The target was a Bradyrhizobium protein containing a dinitrogenase iron-molybdenum cofactor biosynthesis domain, and the sequence used may represent just one domain. Its binding site combined loops, strands and a short stretch of helix, and the binder was a nanobody, numbered here sequentially along its chain. All structures and binding outcomes below came from computation, and none was measured.

Target sequence: MKIDSTTFGTITIDGKTYEHDVVVRLSGEIVKRKKKLSKKLHGTSHVLSEDEARFLFERGCDQVVIGSGQMGNVHLSPEAEAYFERKGCEVLLKPTPEAIQMFNRSRARRIGLFHVTC

Starting nanobody: QVQLQESGGGSVQAGGSLTLSCAASGYTNIPYADGWFRQAPGKENEGVAAILNSLGLITYADSVKGRFTISRDNAKDTVYLRMNSLKPEDTAIYYCASTFRNSRTGKYTLYWGQGTQVTVSS

The two are predicted to dock like this:
């Protein structure tokens, strides 16, 4: 699978364009980001909550690649950071244009979260 | 401390052009990224254009692609948004933003300007 491109509000994966934030599962399945898990706890989807980190994590994951938006707006809460550390899952957090390049190059068992709407 | 000041906003007729400027001060290195955002009354803030200086990449919102051009003058620490073929739906407060990466911590910090009004009448 290949993440082709991103613009403000969009991401194109294997030739299909999504107009929302996406999660890429270990299987390669593309699902919608559950922003509510962070909004309920922190009042914003730009601070990733522990609850959203639990939603993202899958057993066997070595790496989570996080696209933090075109300008790099998203960061992990301390609780989310600690969660991935306890799971032994490496977090790669970069602005989304850089994050998609890292995701495509990675040979690890990785999941992806890509913020594109802001 | 980083400060951003927009200028160049105003009123134009549909089909017209404006160029926005964002003058930056209070930093010594080129930011990781510069961008323009806009907010129309009653709407959420949306991204318009960005230059990712570290990657040499430029991105636009689909709604402005082909009409708007972002550029940066490194000598003046100034970012521009040239807006052509303006439409009434481009009416908004336009904000510039800059993201800096702290090389010691790896953290990204986003700074915002105060905004400049653009009004496009039909």
């Amino acid at each position: 699978m290949k993440i082709d491109s991103t613009t403000f509000g969009t991401i194109t994966i294997d030739g299909k364009t999504y107009e929302h934030d996406v999660v890429v599962r270990l299987s390669g399945e593309i699902v919608k980001r559950k922003k509510k898990l962070s909004k309920k706890l922190h009042g914003t989807s730009h601070v990733l909550s522990e609850d959203e980190a639990r939603f993202l994590f899958e057993r066997g994951c070595d790496q989570v690649v996080i696209g933090s938006g075109q300008m790099g707006n998203v960061h992990l809460s301390p609780e989310a950071e600690a969660y991935f550390e306890r799971k032994g899952c490496e977090v790669l957090l970069k602005p989304t244009p850089e994050a998609i390049q890292m995701f495509n190059r990675s040979r690890a068992r990785r999941i992806g979260l890509f913020h594109v709407t802001c | 401390q980083v400060q951003l000041q927009e200028s160049g906003g105003g009123s134009v007729q549909a089909g017209g052009s404006l160029t926005l400027s964002c003058a930056a001060s209070g930093y010594t290195n080129i930011p990781y990224a510069d961008g323009w955002f806009r907010q129309a009354p009653g709407k959420e803030n949306e991204g318009v254009a960005a230059i990712l200086n570290s990657l040499g990449l430029i991105t636009y919102a689909d709604s402005v692609k082909g009409r708007f051009t972002i550029s940066r003058d490194n000598a003046k620490d100034t970012v521009y948004l040239r807006m052509n073929s303006l439409k009434p739906e481009d009416t908004a407060i336009y904000y510039c933003a800059s993201t800096f990466r702290n090389s010691r911590t790896g953290k990204y910090t986003l700074y915002w300007g105060q905004g400049t009004q653009v009004t496009v009448s039909s």

The site included the target's F8, its loop around M71, and the segment from K94 to Q101. Initially, the nanobody's A33, F37, T99 and L110 gathered around target M71, while F37 and A50 met target F8. Its Y32, L52, L55 and Y108 lay along the target's P95, P97 and E98. Each mutant was compared with the parent sequence, meaning the best design up to that point.

## Mutant 1: D34T/Y108P

D34 in CDR1 grazed target M71, and Y108 in CDR3 rested against target P95. Replacing both was predicted to impair binding severely. No reliable pose emerged, so neither mutation could be blamed individually, and the starting sequence was kept.

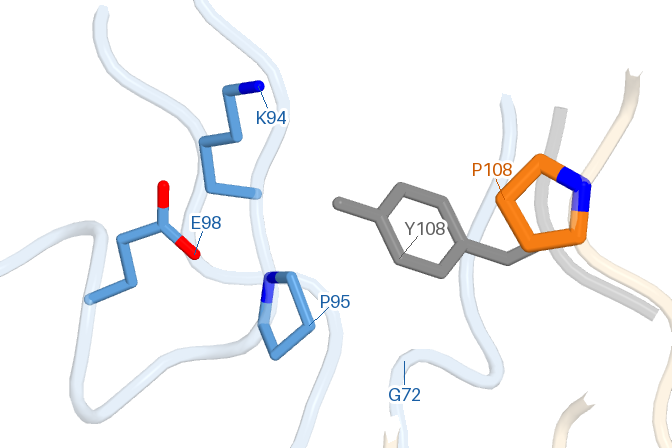
Y108P overlaid on the parent's pose near target G72, K94, P95 and E98, with the old side chain gray, the new one orange and target residues blue. The close-ups each come from a single predicted structure, whose polar contacts are dashed; the text goes by what most predictions agree on, which may be fewer bonds.

## Mutant 2: L52T/S54E/K107I

In CDR2, L52 packed against target P97 and S54 had no steady partner; neither did K107 in CDR3. Computed binding went up, and this mutant became the parent sequence.

T52 packed against the target's P95 and E98 and hydrogen-bonded to E98. E54 formed a salt bridge with target K94, despite lying near the like-charged E98, and I107 reached target H75. Meanwhile, binder Y32 lost its hydrogen bond to E98, and Y108 left P95. Better polar pairing probably helped, although the contributions could not be separated.

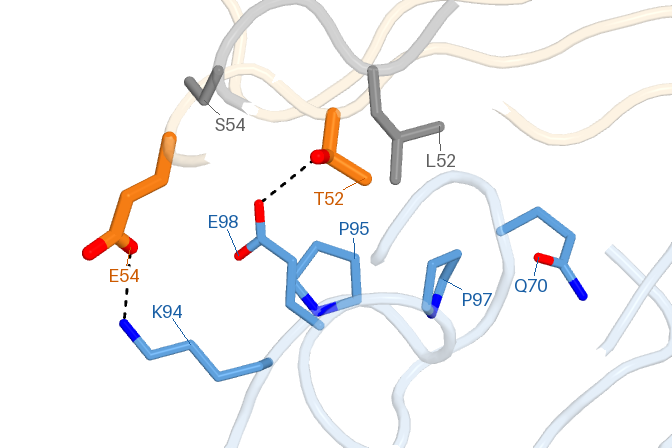
L52T and S54E beside target Q70, K94, P95, P97 and E98.

## Mutant 3: T52N/I107K

T52 held the target's P95 and E98, while I107 leaned on its H75. With these mutations the modelled interface deteriorated, and both were discarded. The pose shifted: N52 only brushed target P97, K107 found no stable partner, and binder E54 lost its salt bridge. Asparagine can hydrogen-bond, but may have lacked the shape that let threonine pack as well.

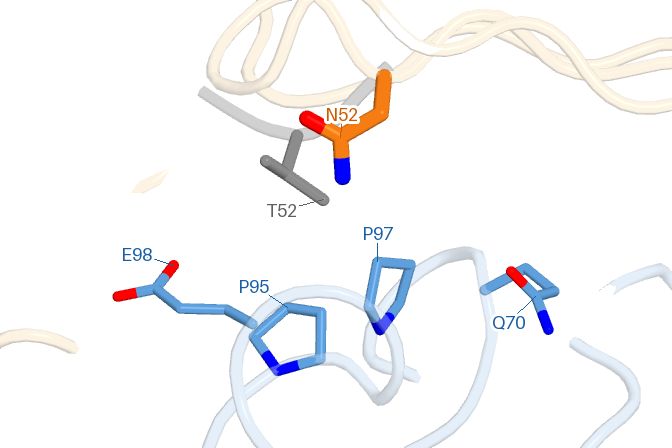
T52N with target Q70, P95, P97 and E98.

## Mutant 4: Y32F/T52I

Y32 in CDR1 lay against target G72 and P95, and T52 hydrogen-bonded to target E98. Removing both hydroxyl groups was predicted to diminish binding, so the parent stood. F32 retained P95, and I52 packed against target M71 and P95. However, the bonds from binder positions 52 and 55 to E98 disappeared, along with the E54 salt bridge. Nonpolar packing apparently could not replace this polar network.

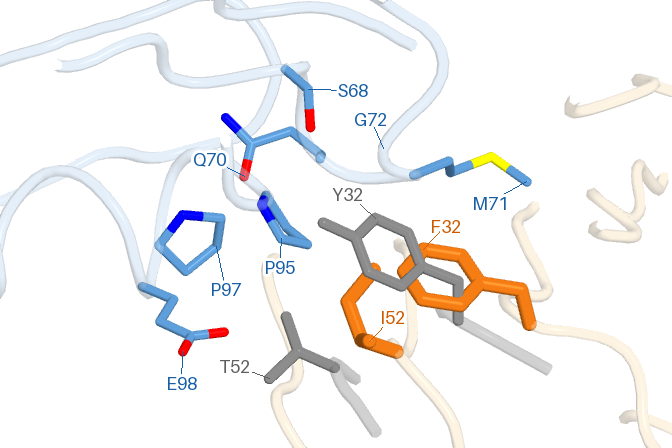
T52I and Y32F among target Q70, M71, G72, P95, P97 and E98.

## Mutant 5: G56D

G56 in CDR2 made only glancing contact with target E98. Aspartate here was predicted to destabilize the complex and was not retained. D56 had no steady partner, and binder Y108 lost contact with target H75. The contacts offered no clear explanation, though the loop may have needed glycine's flexibility.

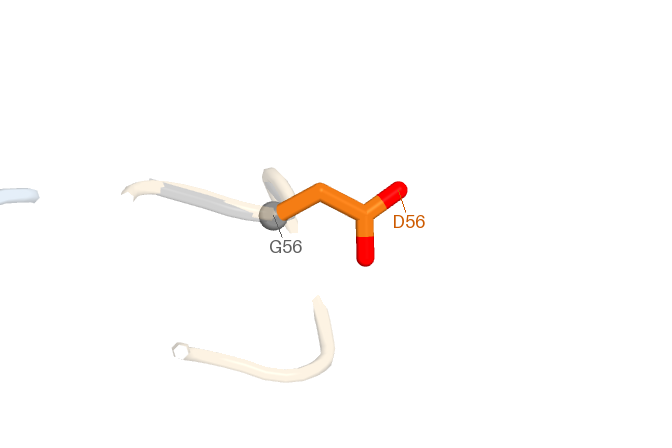
G56D, with no target residue close enough to be drawn.

## Mutant 6: E54K

E54 sat between an opposite charge, target K94, and a like charge, target E98. When its charge was reversed, computed binding fell sharply, and glutamate was kept. K54 scarcely reached E98, the salt bridge was gone, and binder I107 and Y108 both left target H75. This single mutation suggested that pairing with K94 outweighed any repulsion from E98.

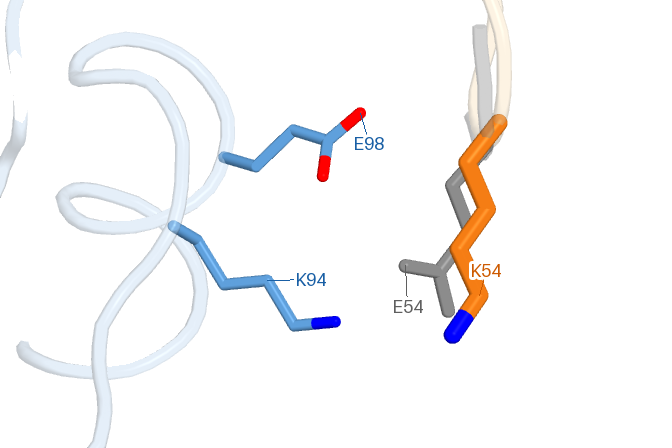
E54K near target K94 and E98.

## Mutant 7: Y32R/L57Y/A97E

Y32 contacted target G72 and P95, L57 in CDR2 covered target P97, E98 and Q101, and the binder's A97 in CDR3 skimmed target M71. The modelled interface deteriorated markedly, and the mutant was dropped. R32 kept only P95, Y57 retained leucine's partners, and E97 pressed against M71, which binder L110 no longer held. A carboxylate against methionine, or arginine near target K94, could have been costly, but neither was tested alone.

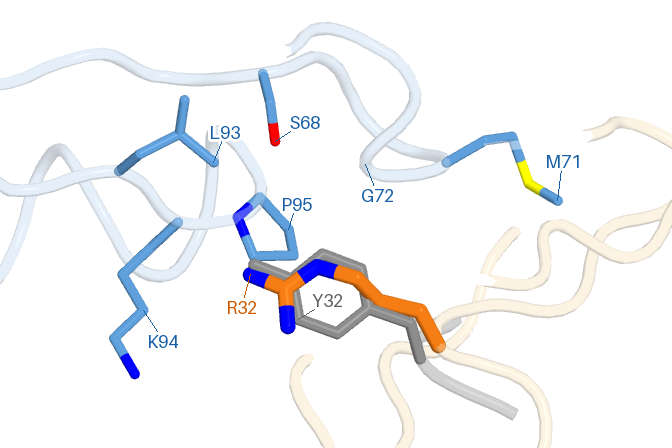
Y32R beside target M71, G72, K94 and P95.

## Mutant 8: A33L

A33 in CDR1 packed against target M71. Enlarging it to leucine was predicted to impair binding, leaving the parent unchanged. L33 reached both M71 and P95 on the target, but binder Y32 lost G72, and I107 and Y108 lost H75. Leucine's length may have displaced neighboring contacts.

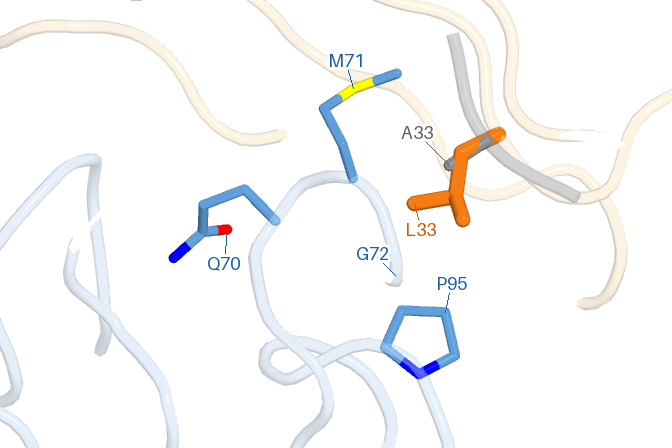
A33L with target Q70, M71, G72 and P95.

## Mutant 9: Y108P

In the current parent, Y108 lay against target N73 and H75. Proline was predicted to boost binding and was carried forward. P108 kept both partners, so its rigid ring may have helped by steadying CDR3. The same mutation had appeared in mutant 1, but alongside D34T and in a parent where position 108 faced target P95.

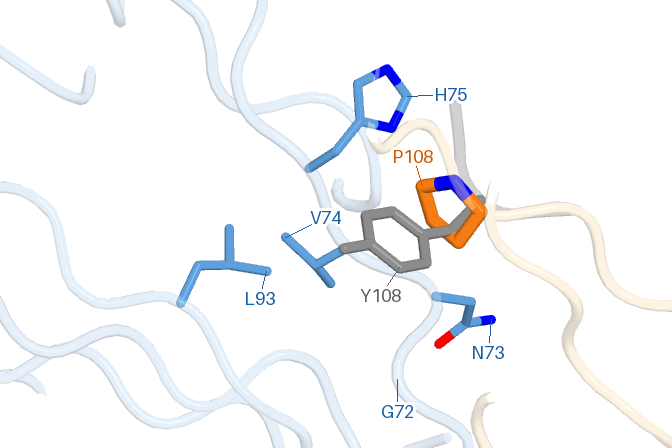
Y108P beside target G72, N73, V74, H75 and L93.

## Mutant 10: P108Q

P108 packed against target N73 and H75. Glutamine left computed binding essentially unchanged, and proline stayed. Q108 touched the target's G72 to H75 and L93 only lightly, while binder F37 gained contact with target C118. Rigidity thus seemed inessential at position 108, and shedding tyrosine's bulk may have mattered more.

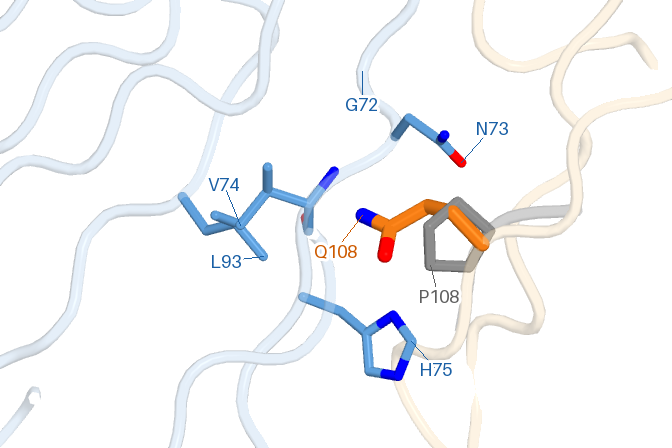
P108Q alongside target G72, N73, V74, H75 and L93.

## Mutant 11: D34T/T59A

D34 grazed target M71, while T59 in CDR2 packed against target T7 and F8 and hydrogen-bonded to Q70. The pair was predicted to stabilize the complex and entered the parent sequence.

T34 remained marginal, and A59 packed against Q70. Framework residue Y60 exchanged its backbone hydrogen bond to target T7 for a backbone-to-backbone bond with F8. The smaller residue at 59 may have let the main chains approach, although an indirect effect of T34 remained possible.

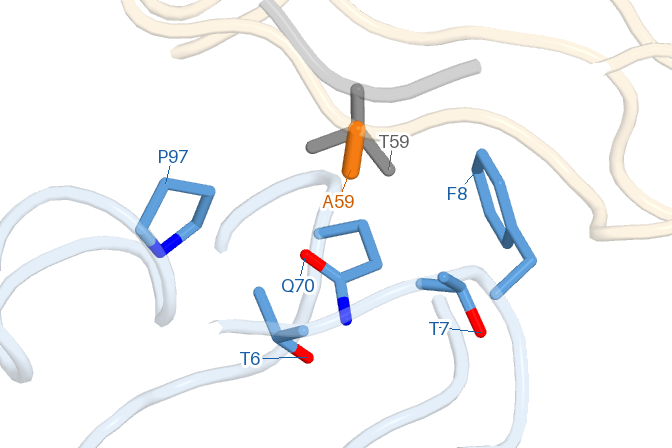
T59A with target T6, T7, F8, Q70 and P97.

## Mutant 12: G35Y/L57W

G35 in CDR1 lay at the edge of target M71, and L57 covered target P97, E98 and Q101. Introducing two aromatic residues was predicted to diminish binding drastically, and both were rejected. No dependable pose was obtained. Crowding was a plausible cause, especially where glycine had occupied so little room.

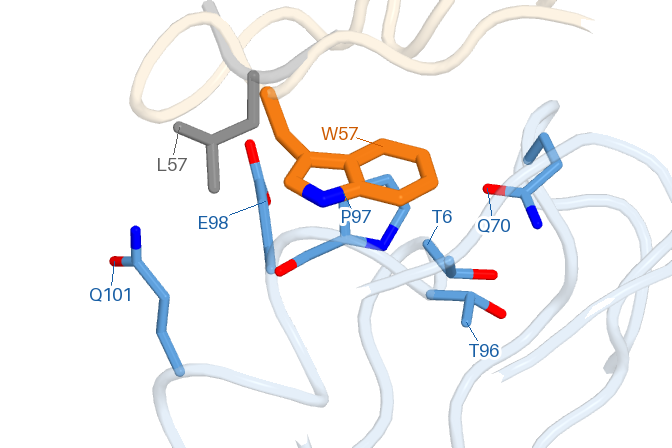
L57W overlaid on the parent's pose near target Q70, P97, E98 and Q101.

## Mutant 13: Y32R/A97Y/P108L

Y32 touched target G72 and P95, binder A97 skimmed target M71, and P108 met target N73 and H75. Computed binding dropped steeply, so the parent was retained. Without a credible pose, the cause was uncertain. Like mutant 7, this one combined arginine at 32 with a larger residue at 97, making both suspect.

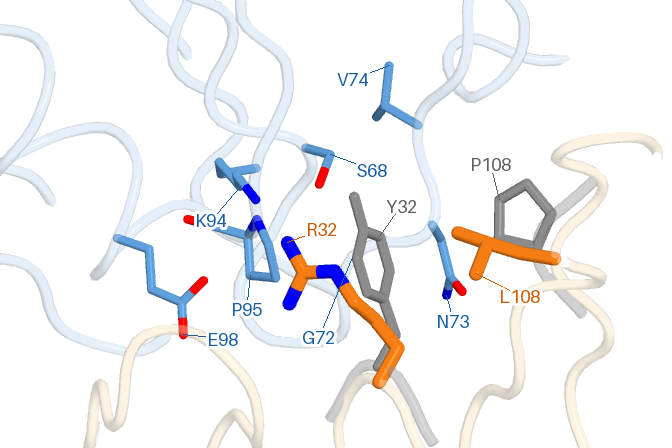
P108L and Y32R overlaid on the parent's pose near target G72, N73, V74, K94 and P95.

## Mutant 14: Y32E/A33V

Y32 rested on target G72 and P95, with A33 next door on target M71. The modelled interface improved, and both mutations were adopted. E32 kept P95, and V33 spanned M71 and P95, although binder F37 lost target F8 and C118. Valine may have filled this space with less disruption than leucine. Glutamate may also have suited nearby target K94, though no salt bridge between them appeared.

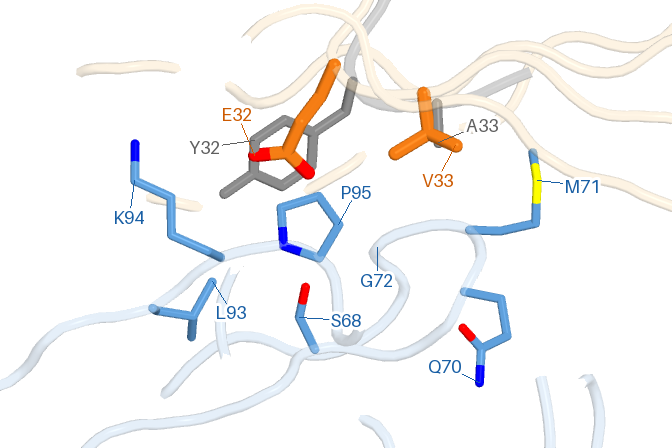
Y32E and A33V among target Q70, M71, G72, K94 and P95.

## Mutant 15: G35N/A59G

G35 made slight contact with target M71, and A59 packed against target Q70. These mutations were predicted to destabilize the complex greatly and were set aside. N35 packed against M71 and hydrogen-bonded to the Q70 backbone, while G59 merely brushed target F8. Binder V33 and T52 lost P95, and Y60 lost its backbone bond with F8. The new contacts apparently came at the expense of the wider fit.

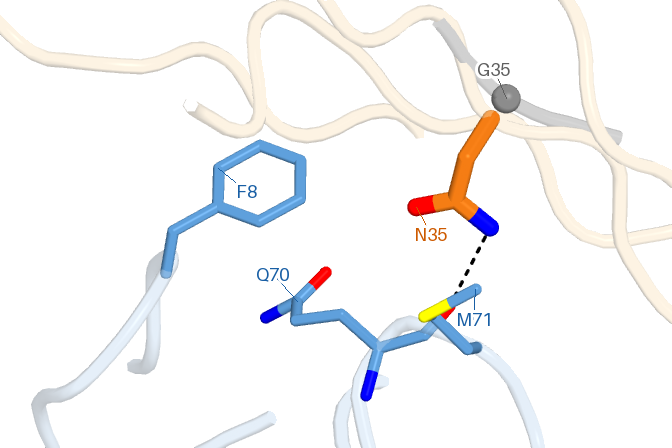
G35N beside target F8, Q70 and M71.

## Mutant 16: A50D

A50 in CDR2 packed against target F8. With aspartate there, computed binding went down substantially, and alanine was kept. D50 still touched F8 and hydrogen-bonded to target Q70, but binder A59 lost Q70, D62 lost target T7, and Y60 moved its backbone bond from F8 to T7. One hydrogen bond probably could not repay burying a charge against an aromatic ring.

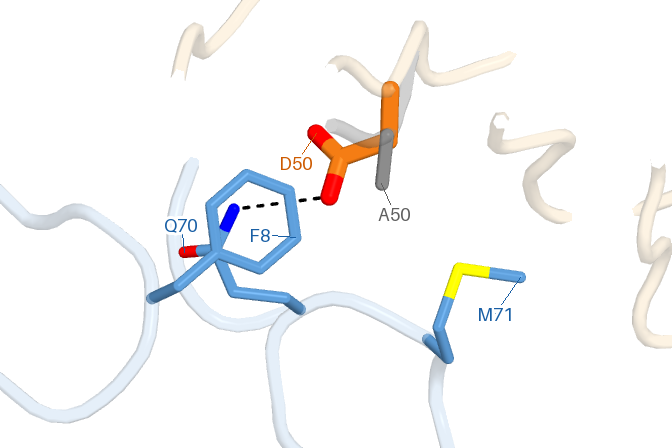
A50D with target F8, Q70 and M71.

## The resulting design

Mutant 14 was the best design overall, carrying Y32E/A33V/D34T/L52T/S54E/T59A/K107I/Y108P. It was predicted to bind far better than the starting nanobody, with a confidently modelled interface.

Final nanobody: QVQLQESGGGSVQAGGSLTLSCAASGYTNIPEVTGWFRQAPGKENEGVAAITNELGLIAYADSVKGRFTISRDNAKDTVYLRMNSLKPEDTAIYYCASTFRNSRTGIPTLYWGQGTQVTVSS

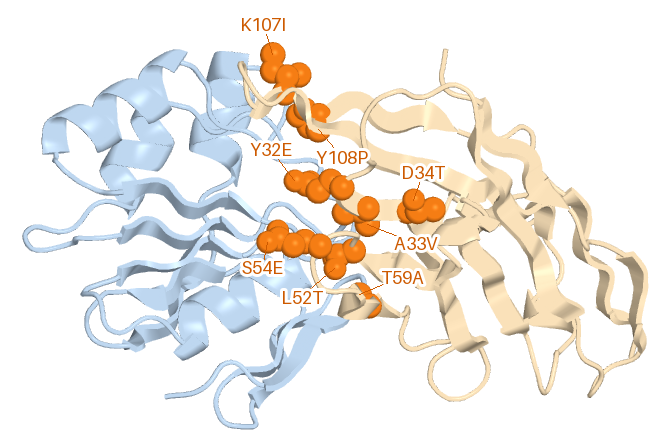
The final complex, with the target pale blue, the binder pale orange and side chains that differ from the start shown as orange spheres.

## What the target wanted

Along the target's K94 to Q101 segment, the predictions favored an acidic binder residue at 54 to pair with K94, threonine at 52 to pack and hydrogen-bond with E98, and leucines at 55 and 57 against the helix. Around target M71 and P95, they favored compact valine at 33 together with glutamate at 32, supported by binder F37. Near target F8 and Q70, they favored alanines at 50 and 59, with Y60 bonding backbone to backbone.

In CDR3, T99 and R101 hydrogen-bonded to the backbone of the target's M71 loop, and nonpolar I107 covered its H75. Proline or glutamine was predicted to serve equally well at 108.

The predictions disfavored lysine at binder position 54, aspartate at 50 or 56, and leucine at 33. Arginine at 32, aromatic residues at 57 and larger residues at 35 or 97 also fared poorly, but appeared only in combinations, so those warnings were less certain.